Notebook: a minibinder against a DUF2693 domain-containing protein from Alistipes

The target is a DUF2693 domain-containing protein from Alistipes, and the chain used here may be only one domain of it. The binder is a 68-residue minibinder. Every structure and every outcome below is computed, read from modelled complexes and the scores of their interfaces; nothing is measured at the bench.

Target sequence: MDNERLIRILTKKLRDKYNLTYWPLRLDVENAVNEALQQTDELDNLLIQLRTRAVRFSYRKQDGTFREAFGTLKPCLPEEYRAGSKSRSRSTNDCVHYFDLERNAWRCFCPENFITVHELP
Starting binder sequence: MSPEERRKMRNLAYFKMLRRGAIEEKAETEKKFAKDPGNEKLREDIFIYQVLAQLFKRFIVRLEAQLQ

The two are predicted to dock like this:
Amino acid sequence: MDNERLIRILTKKLRDKYNLTYWPLRLDVENAVNEALQQTDELDNLLIQLRTRAVRFSYRKQDGTFREAFGTLKPCLPEEYRAGSKSRSRSTNDCVHYFDLERNAWRCFCPENFITVHELP
Amino acid sequence: MSPEERRKMRNLAYFKMLRRGAIEEKAETEKKFAKDPGNEKLREDIFIYQVLAQLFKRFIVRLEAQLQ
């Protein structure tokens, strides 16, 4: 679907549903579409990279605060850290699981709370 | 609390509910898409729910900033 057409249709439907003014709403919808496109591409890239290397990335926790993490799914860890883990099998079910290399612990985040990948210094 | 602040708090609760619903619908649609990965309608719906979740997040953040 063409993004411009989606923005127009969605804006008109939301304007009518919530009795809002078109142009301020359209700006919010356009930004939300662009953010959704960015997040989809960056999240897919994050998931691929986590399988191959350590990645620095940010996400929002359930309580609304930010977390910057440095983690991986790839067993580039010493063998003793990989053996016997009962964590989810690194699948992309409901949450993204990763090993936090700075805290030396498994953590997870919800895909919808993902913010961005940071470049390593 | 002023009447305006009370109205903003009602809207905040409402948009939080709408965002939660969009996230849930996205997850349900993703389950269907995993079983039917060639279905373009499901792929479009997943994206639309993600857009709605982002839109309602923008409204929530704005209202929370206004209530501080």
């Amino acid at each position: 679907m063409d993004n411009e057409r989606l923005i127009r249709i969605l804006t008109k439907k939301l304007r009518d549903k919530y009795n809002l003014t078109y142009w301020p709403l359209r700006l919010d919808v356009e930004n939300a579409v662009n953010e959704a496109l960015q997040q989809t591409d960056e999240l897919d890239n994050l998931l691929i990279q986590l399988r191959t290397r350590a990645v620095r990335f940010s996400y929002r926790k359930q309580d609304g605060t930010f977390r910057e993490a440095f983690g991986t799914l790839k067993p580039c860890l010493p063998e003793e850290y990989r053996a016997g883990s009962k964590s989810r099998s690194r699948s992309t079910n409901d949450c993204v699981h990763y090993f936090d290399l700075e805290r030396n612990a498994w953590r997870c985040f919800c895909p919808e709370n993902f913010i961005t990948v940071h470049e390593l210094p | 609390m002023s009447p305006e602040e009370r109205r903003k708090m009602r809207n905040l609760a409402y948009f939080k509910m709408l965002r939660r619903g969009a996230i849930e619908e996205k997850a349900e649609t993703e389950k269907k898409f995993a079983k039917d990965p060639g279905n373009e309608k499901l792929r479009e719906d997943i994206f639309i729910y993600q857009v709605l979740a982002q839109l309602f997040k923008r409204f929530i953040v704005r209202l929370e900033a206004q209530l501080q």

The site lies mostly on target helices. One stretch is greasy, with Leu6, Ala32, Val33, Ala36 and Leu37. Beside it sit the acids Asp28 and Glu35 and the polar Gln39. Tyr18 lies further along, and Glu112 stands near the edge. The binder's second helix does most of the work: Phe47, Val51, Leu52 and Leu55 cover nonpolar ground, while Arg58 and Arg62 form salt bridges with the acids. The first helix adds Tyr14 and Leu18 against the target's Tyr18, and Ile23 against Glu112. This starting design is the first baseline.

1. Mutant A27G. Ala27 is on the binder's first helix and has no steady contact with the target. The edit removes its small methyl side chain. Against the target, A27G makes for a binder predicted to be about unchanged, so the baseline stays. Gly27 also has no steady contact, and binder Leu52 loses its packing against target Leu10. With nothing touching the target before or after, a small effect is unsurprising.

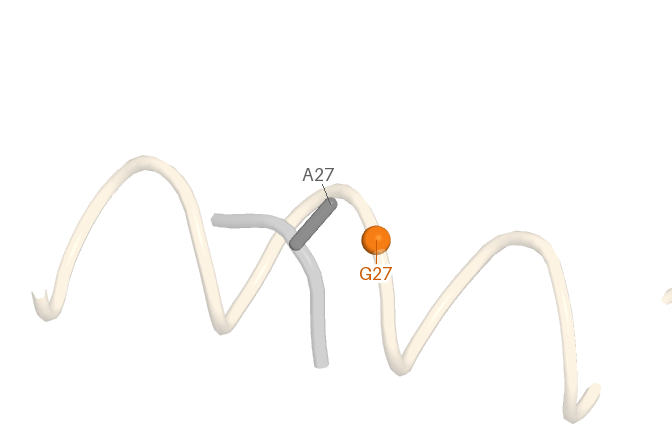
Close-up of A27G, with the old side chain in gray and the new one in orange; target residues would be blue, but none is close enough to be drawn. Here and below, any dashes link polar atoms that lie close in one sampled model; a bond that most other predictions lack is treated as absent in the text.

2. Mutant F59I. Phe59, on the second helix, packs against target Asp28. The edit swaps an aromatic ring for a smaller branched aliphatic chain. Quick pass on F59I: it is predicted to hurt binding, and the baseline stays. The model does not place the mutant reliably, so no new contacts can be read. Loss of the ring's broad surface may contribute, but that is only an inference.

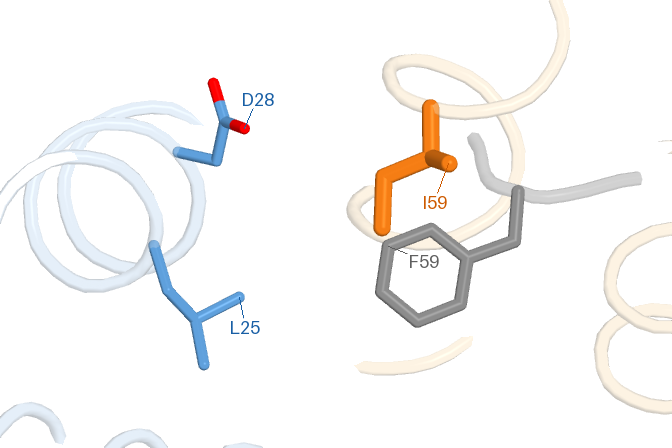
Close-up of F59I, with target residues Leu25 and Asp28 drawn.

3. Mutant K26Q. Lys26 sits on the first helix without a steady target contact. The edit trades a positive charge for a neutral polar side chain. Relative to the baseline, K26Q is predicted to weaken the association with the target, and it is not carried forward. The mutant's placement is too uncertain to give contacts, and the old residue had none to lose, so the contacts leave this result unexplained.

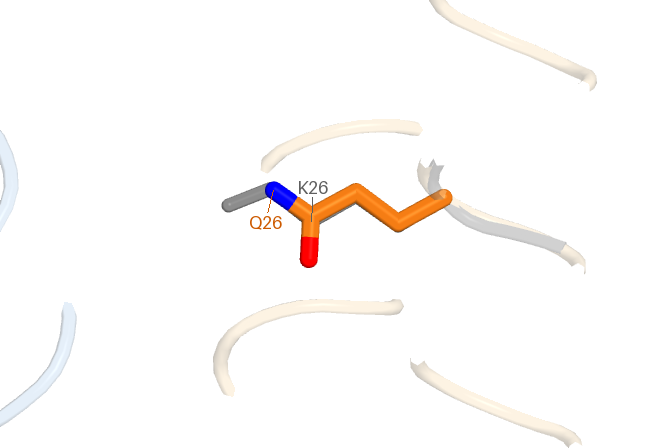
Close-up of K26Q, with the variant laid onto the earlier design's pose; no target residue is close enough to be drawn.

4. Mutant F47Y. Phe47, on the second helix, is buried against target Leu6, Val33, Ala36 and Leu37. The edit keeps the ring and adds a hydroxyl. The predicted change in binding for F47Y is a decrease, and the baseline keeps Phe47. The mutant complex is not modelled with confidence, so its contacts stay unknown. A plausible reason is that the polar hydroxyl is poorly suited to such nonpolar surroundings.

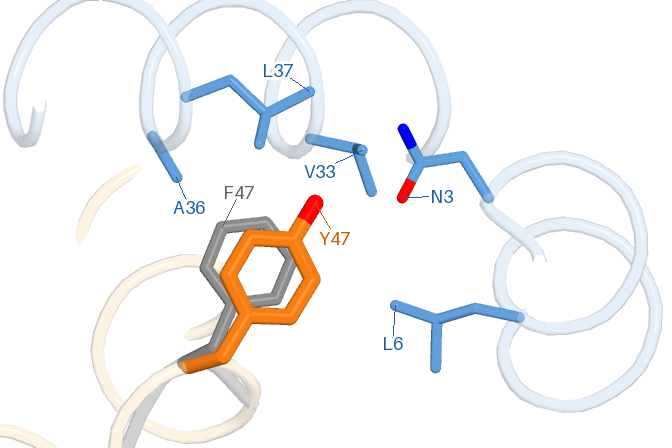
Close-up of F47Y, with the variant laid onto the earlier design's pose and target residues Asn3, Leu6, Val33, Ala36 and Leu37 drawn.

5. Mutant Q54F. Gln54, on the second helix, packs against target Ala32 and hydrogen-bonds to Glu35. The edit gives up that polar group for a large aromatic ring. Within the binder, the Q54F change is predicted to increase affinity for the target, and the mutant becomes the new baseline. Phe54 packs against Ala32, Glu35, Ala36 and Gln39. Binder Gln50 loses its hydrogen bond to the backbone of Ala36, so the gain comes despite the loss of two hydrogen bonds. The ring's wider nonpolar contact probably outweighs them.

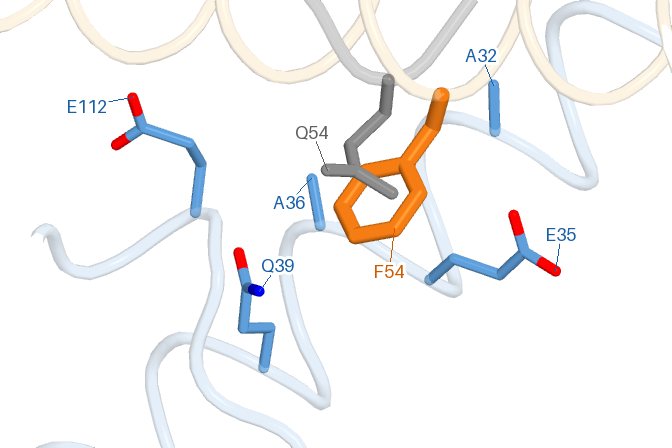
Close-up of Q54F, with target residues Ala32, Glu35, Ala36, Gln39 and Glu112 drawn.

6. Mutant A27G. The edit from the first trial is made again, now beside Phe54. In this baseline Ala27 only grazes target Asn93. Against the target, A27G again makes for a binder predicted to be about unchanged, and Ala27 stays. Gly27 has no steady contact. The old touch was so light that losing it would be expected to matter little.

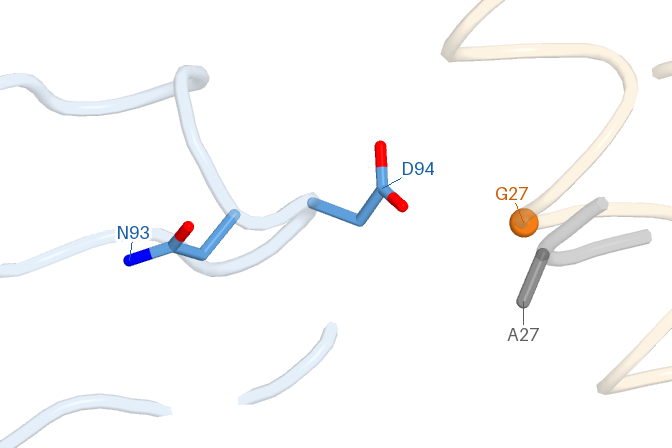
Close-up of A27G in the Phe54 background, with target residues Asn93 and Asp94 drawn.

7. Mutant Q50L. Gln50 lies one helical turn before Phe54. Since that residue came in, Gln50 makes only faint contact with target Ala36, Gln39 and Glu112. The edit replaces its amide with a nonpolar side chain of moderate size. Quick pass on Q50L: it is predicted to help binding, and the mutant becomes the new baseline. Leu50 now packs firmly against Ala36. Matching a nonpolar side chain to the alanine is the likely benefit.

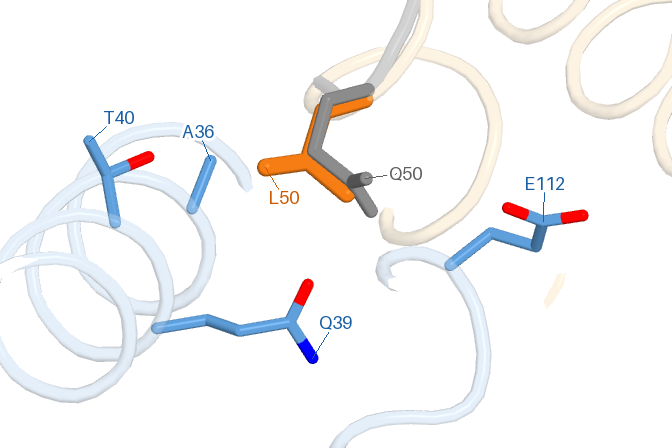
Close-up of Q50L, with target residues Ala36, Gln39, Thr40 and Glu112 drawn.

8. Mutant K26Q. The edit from the third trial returns, with Phe54 and Leu50 now in place. Here Lys26 lightly touches target Glu112. Relative to the baseline, K26Q is predicted to strengthen the association with the target, and this time it is carried forward. Gln26 packs against Glu112, and binder Ala27 now does so too. Charge alone would favor lysine beside a glutamate, so the firmer packing is the likelier reason. The reversal from the earlier trial suggests that the effect depends on the surrounding residues.

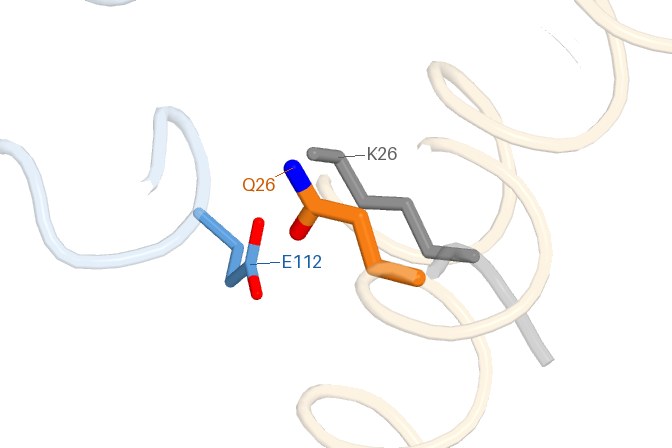
Close-up of K26Q in the Phe54 and Leu50 background, with target residue Glu112 drawn.

9. Mutant F54H. Phe54 packs against target Ala32, Glu35, Ala36 and Gln39. The edit keeps an aromatic ring but makes it smaller and polar. The predicted change in binding for F54H is a decrease, and Phe54 stays in the baseline. His54 still packs against Ala32, Glu35 and Ala36, and it gains hydrogen bonds to Glu35 and Gln39. Those bonds apparently do not repay the loss of nonpolar surface.

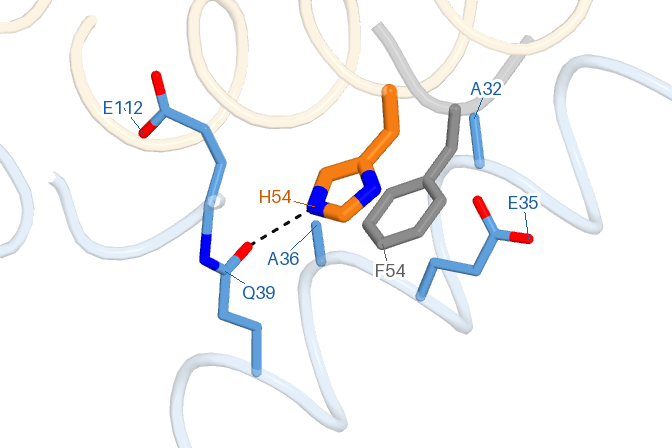
Close-up of F54H, with target residues Ala32, Glu35, Ala36, Gln39 and Glu112 drawn.

10. Mutant L50F. Leu50 packs against target Ala36. The edit puts a bulkier aromatic ring in its place. Within the binder, the L50F change is predicted to decrease affinity for the target, and Leu50 stays. Phe50 still packs against Ala36, but binder Gln26 and Ala27 both lose their packing against Glu112. The larger ring may disturb this neighboring contact.

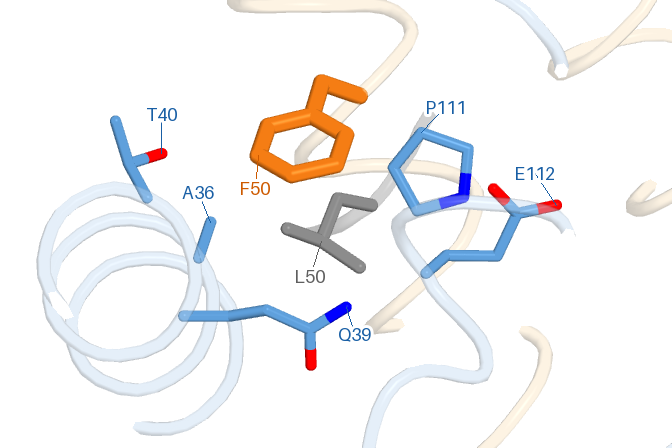
Close-up of L50F, with target residues Ala36, Gln39, Thr40, Pro111 and Glu112 drawn.

11. Mutant L18W. The binder's Leu18, on the first helix, packs against the target's Tyr18. The edit installs a much larger aromatic side chain. Against the target, L18W makes for a binder predicted to be about unchanged, so Leu18 stays. Trp18 still packs against the target's Tyr18, but binder Tyr14 loses its own packing there. One contact may simply be offsetting the other.

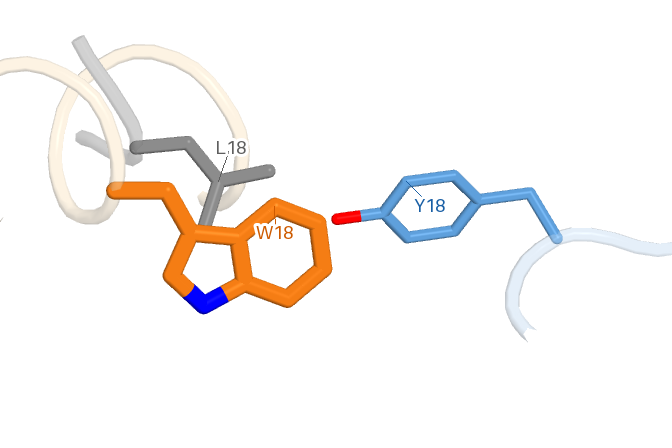
Close-up of L18W, with target residue Tyr18 drawn.

12. Mutant F54L. Phe54 still covers target Ala32, Glu35, Ala36 and Gln39. The edit keeps the position nonpolar but removes the ring. Quick pass on F54L: it is predicted to hurt binding, and the baseline is unchanged. Leu54 keeps Ala32, Glu35 and Ala36 but no longer reaches Gln39. Elsewhere, Gln26 and Ala27 lose Glu112, and Arg58 loses its salt bridge with Glu35. A nonpolar side chain alone seems insufficient here; the ring's size appears to matter as well.

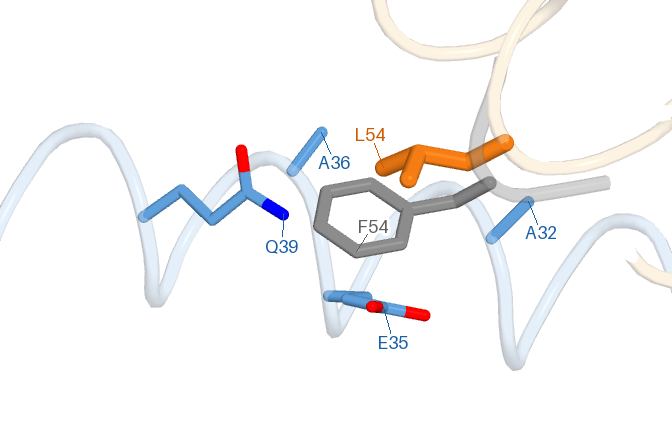
Close-up of F54L, with target residues Ala32, Glu35, Ala36 and Gln39 drawn.

13. Mutant F54N. The same four contacts of Phe54 are at stake. The edit brings in a short, polar amide. Relative to the baseline, F54N is predicted to weaken the association with the target, and Phe54 remains. Asn54 packs against Ala32 and Glu35, and its side chain hydrogen-bonds to the backbone of Ala32 and to Gln39. Packing against Ala36 is gone, as is the salt bridge between Arg58 and Glu35. The new hydrogen bonds probably cannot replace the lost nonpolar contact.

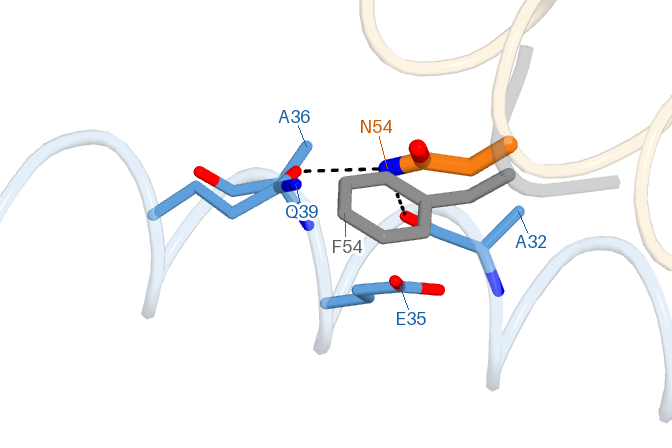
Close-up of F54N, with target residues Ala32, Glu35, Ala36 and Gln39 drawn.

14. Mutant A27G. The edit is tried once more, now with Phe54, Leu50 and Gln26 present. In this baseline Ala27 packs against target Glu112. The predicted change in binding for A27G is an increase, and the mutant becomes the new baseline. Gly27 itself only grazes Asp94 and Glu112, but binder Ile23 now packs against Glu112 and binder Glu30 against Pro111. Removing the methyl may give these neighbors room to settle.

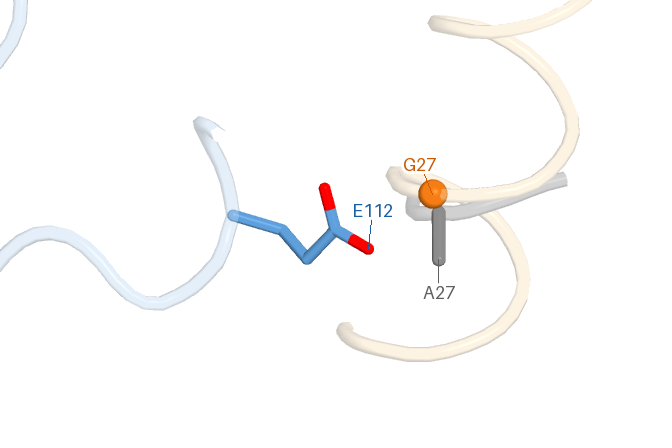
Close-up of A27G in the Phe54, Leu50 and Gln26 background, with target residue Glu112 drawn.

15. Mutant F54N. The asparagine edit is repeated, now beside Gly27. Phe54 has the same four target contacts as before. Within the binder, the F54N change is predicted to decrease affinity for the target by a large margin, and Phe54 stays. Asn54 again packs against Ala32 and Glu35, with hydrogen bonds to the backbone of Ala32 and to Gln39. Leu50 gains Gln39, while Ile23 loses Glu112 and Glu30 shifts from Pro111 to Glu112. Lost nonpolar surface is again the likely cause, though the contacts do not show why the drop is larger this time.

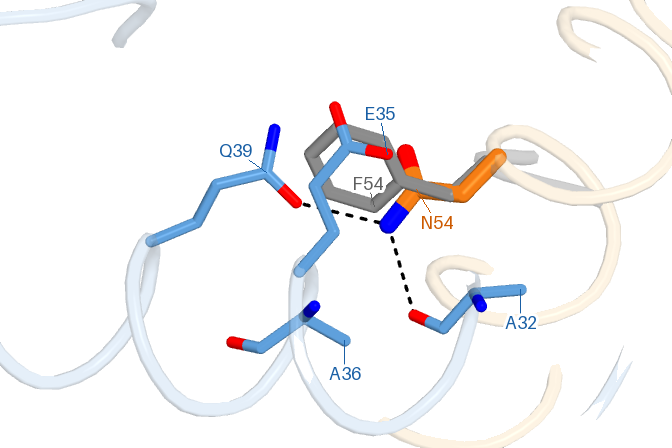
Close-up of F54N in the Gly27 background, with target residues Ala32, Glu35, Ala36 and Gln39 drawn.

16. Mutant L55I. Leu55, on the second helix, packs against target Asp28, Val29 and Ala32. The edit changes the branching of the side chain but not its size or nonpolar character. Against the target, L55I makes for a binder predicted to be about unchanged, and Leu55 stays. Ile55 keeps Val29 and Ala32 and exchanges Asp28 for Leu14, while binder Arg58 now packs against Asp28. Similar greasy bulk probably explains the similar result.

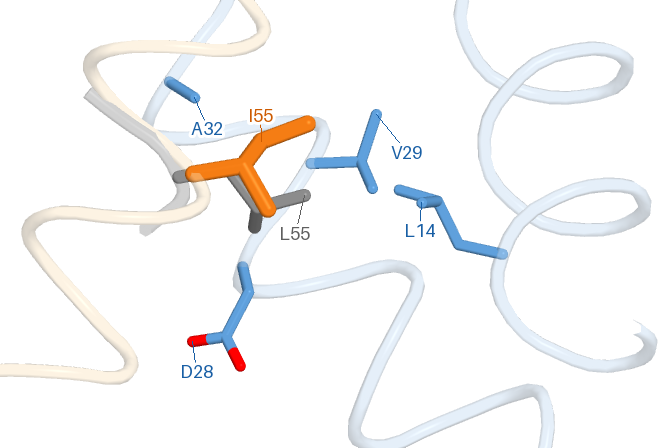
Close-up of L55I, with target residues Leu14, Asp28, Val29 and Ala32 drawn.

The overall best is the last baseline, which carries Q54F/Q50L/K26Q/A27G. It is predicted to bind far better than the starting design, and its interface is modelled with confidence.

Final binder sequence: MSPEERRKMRNLAYFKMLRRGAIEEQGETEKKFAKDPGNEKLREDIFIYLVLAFLFKRFIVRLEAQLQ

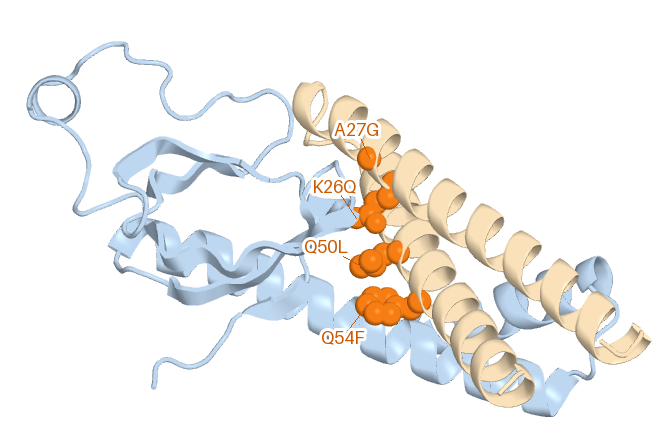
The whole final complex, with the target in pale blue, the binder in pale orange and the side chains that differ from the start as orange spheres.

What this target wants from a binder, as far as the predictions go, is a second helix with a nonpolar face and basic residues beside it. Position 54 gives the clearest lesson. Phenylalanine is favored over glutamine, histidine, leucine and asparagine, so the site appears to want a ring that is both large and nonpolar. Hydrogen bonds there do not compensate for its loss. Position 50 favors leucine against Ala36; glutamine is too polar, and phenylalanine is probably too bulky. Position 47 favors phenylalanine in its greasy pocket, without a hydroxyl. Position 59 favors phenylalanine over isoleucine, though the reason is less certain. Position 55 accepts either leucine or isoleucine.

Arg58 and Arg62 form salt bridges with the target's acids, Arg58 with Asp28 and Glu35 and Arg62 with Asp28. Neither was varied, but charge makes them sensible to keep. Binder Arg19 lies close to target Arg60, a like-charge pairing that is best not reinforced.

The first helix depends more on context. Glutamine at 26 and glycine at 27 are favored only once the edits at 54 and 50 are in place, and glycine only after glutamine as well. Which of the earlier edits matters for each is not isolated. At position 18, tryptophan brings no predicted gain over leucine. The predictions therefore favor settling the nonpolar core first, then retesting the edge near Glu112, and avoiding polar replacements at the core even when they offer new hydrogen bonds.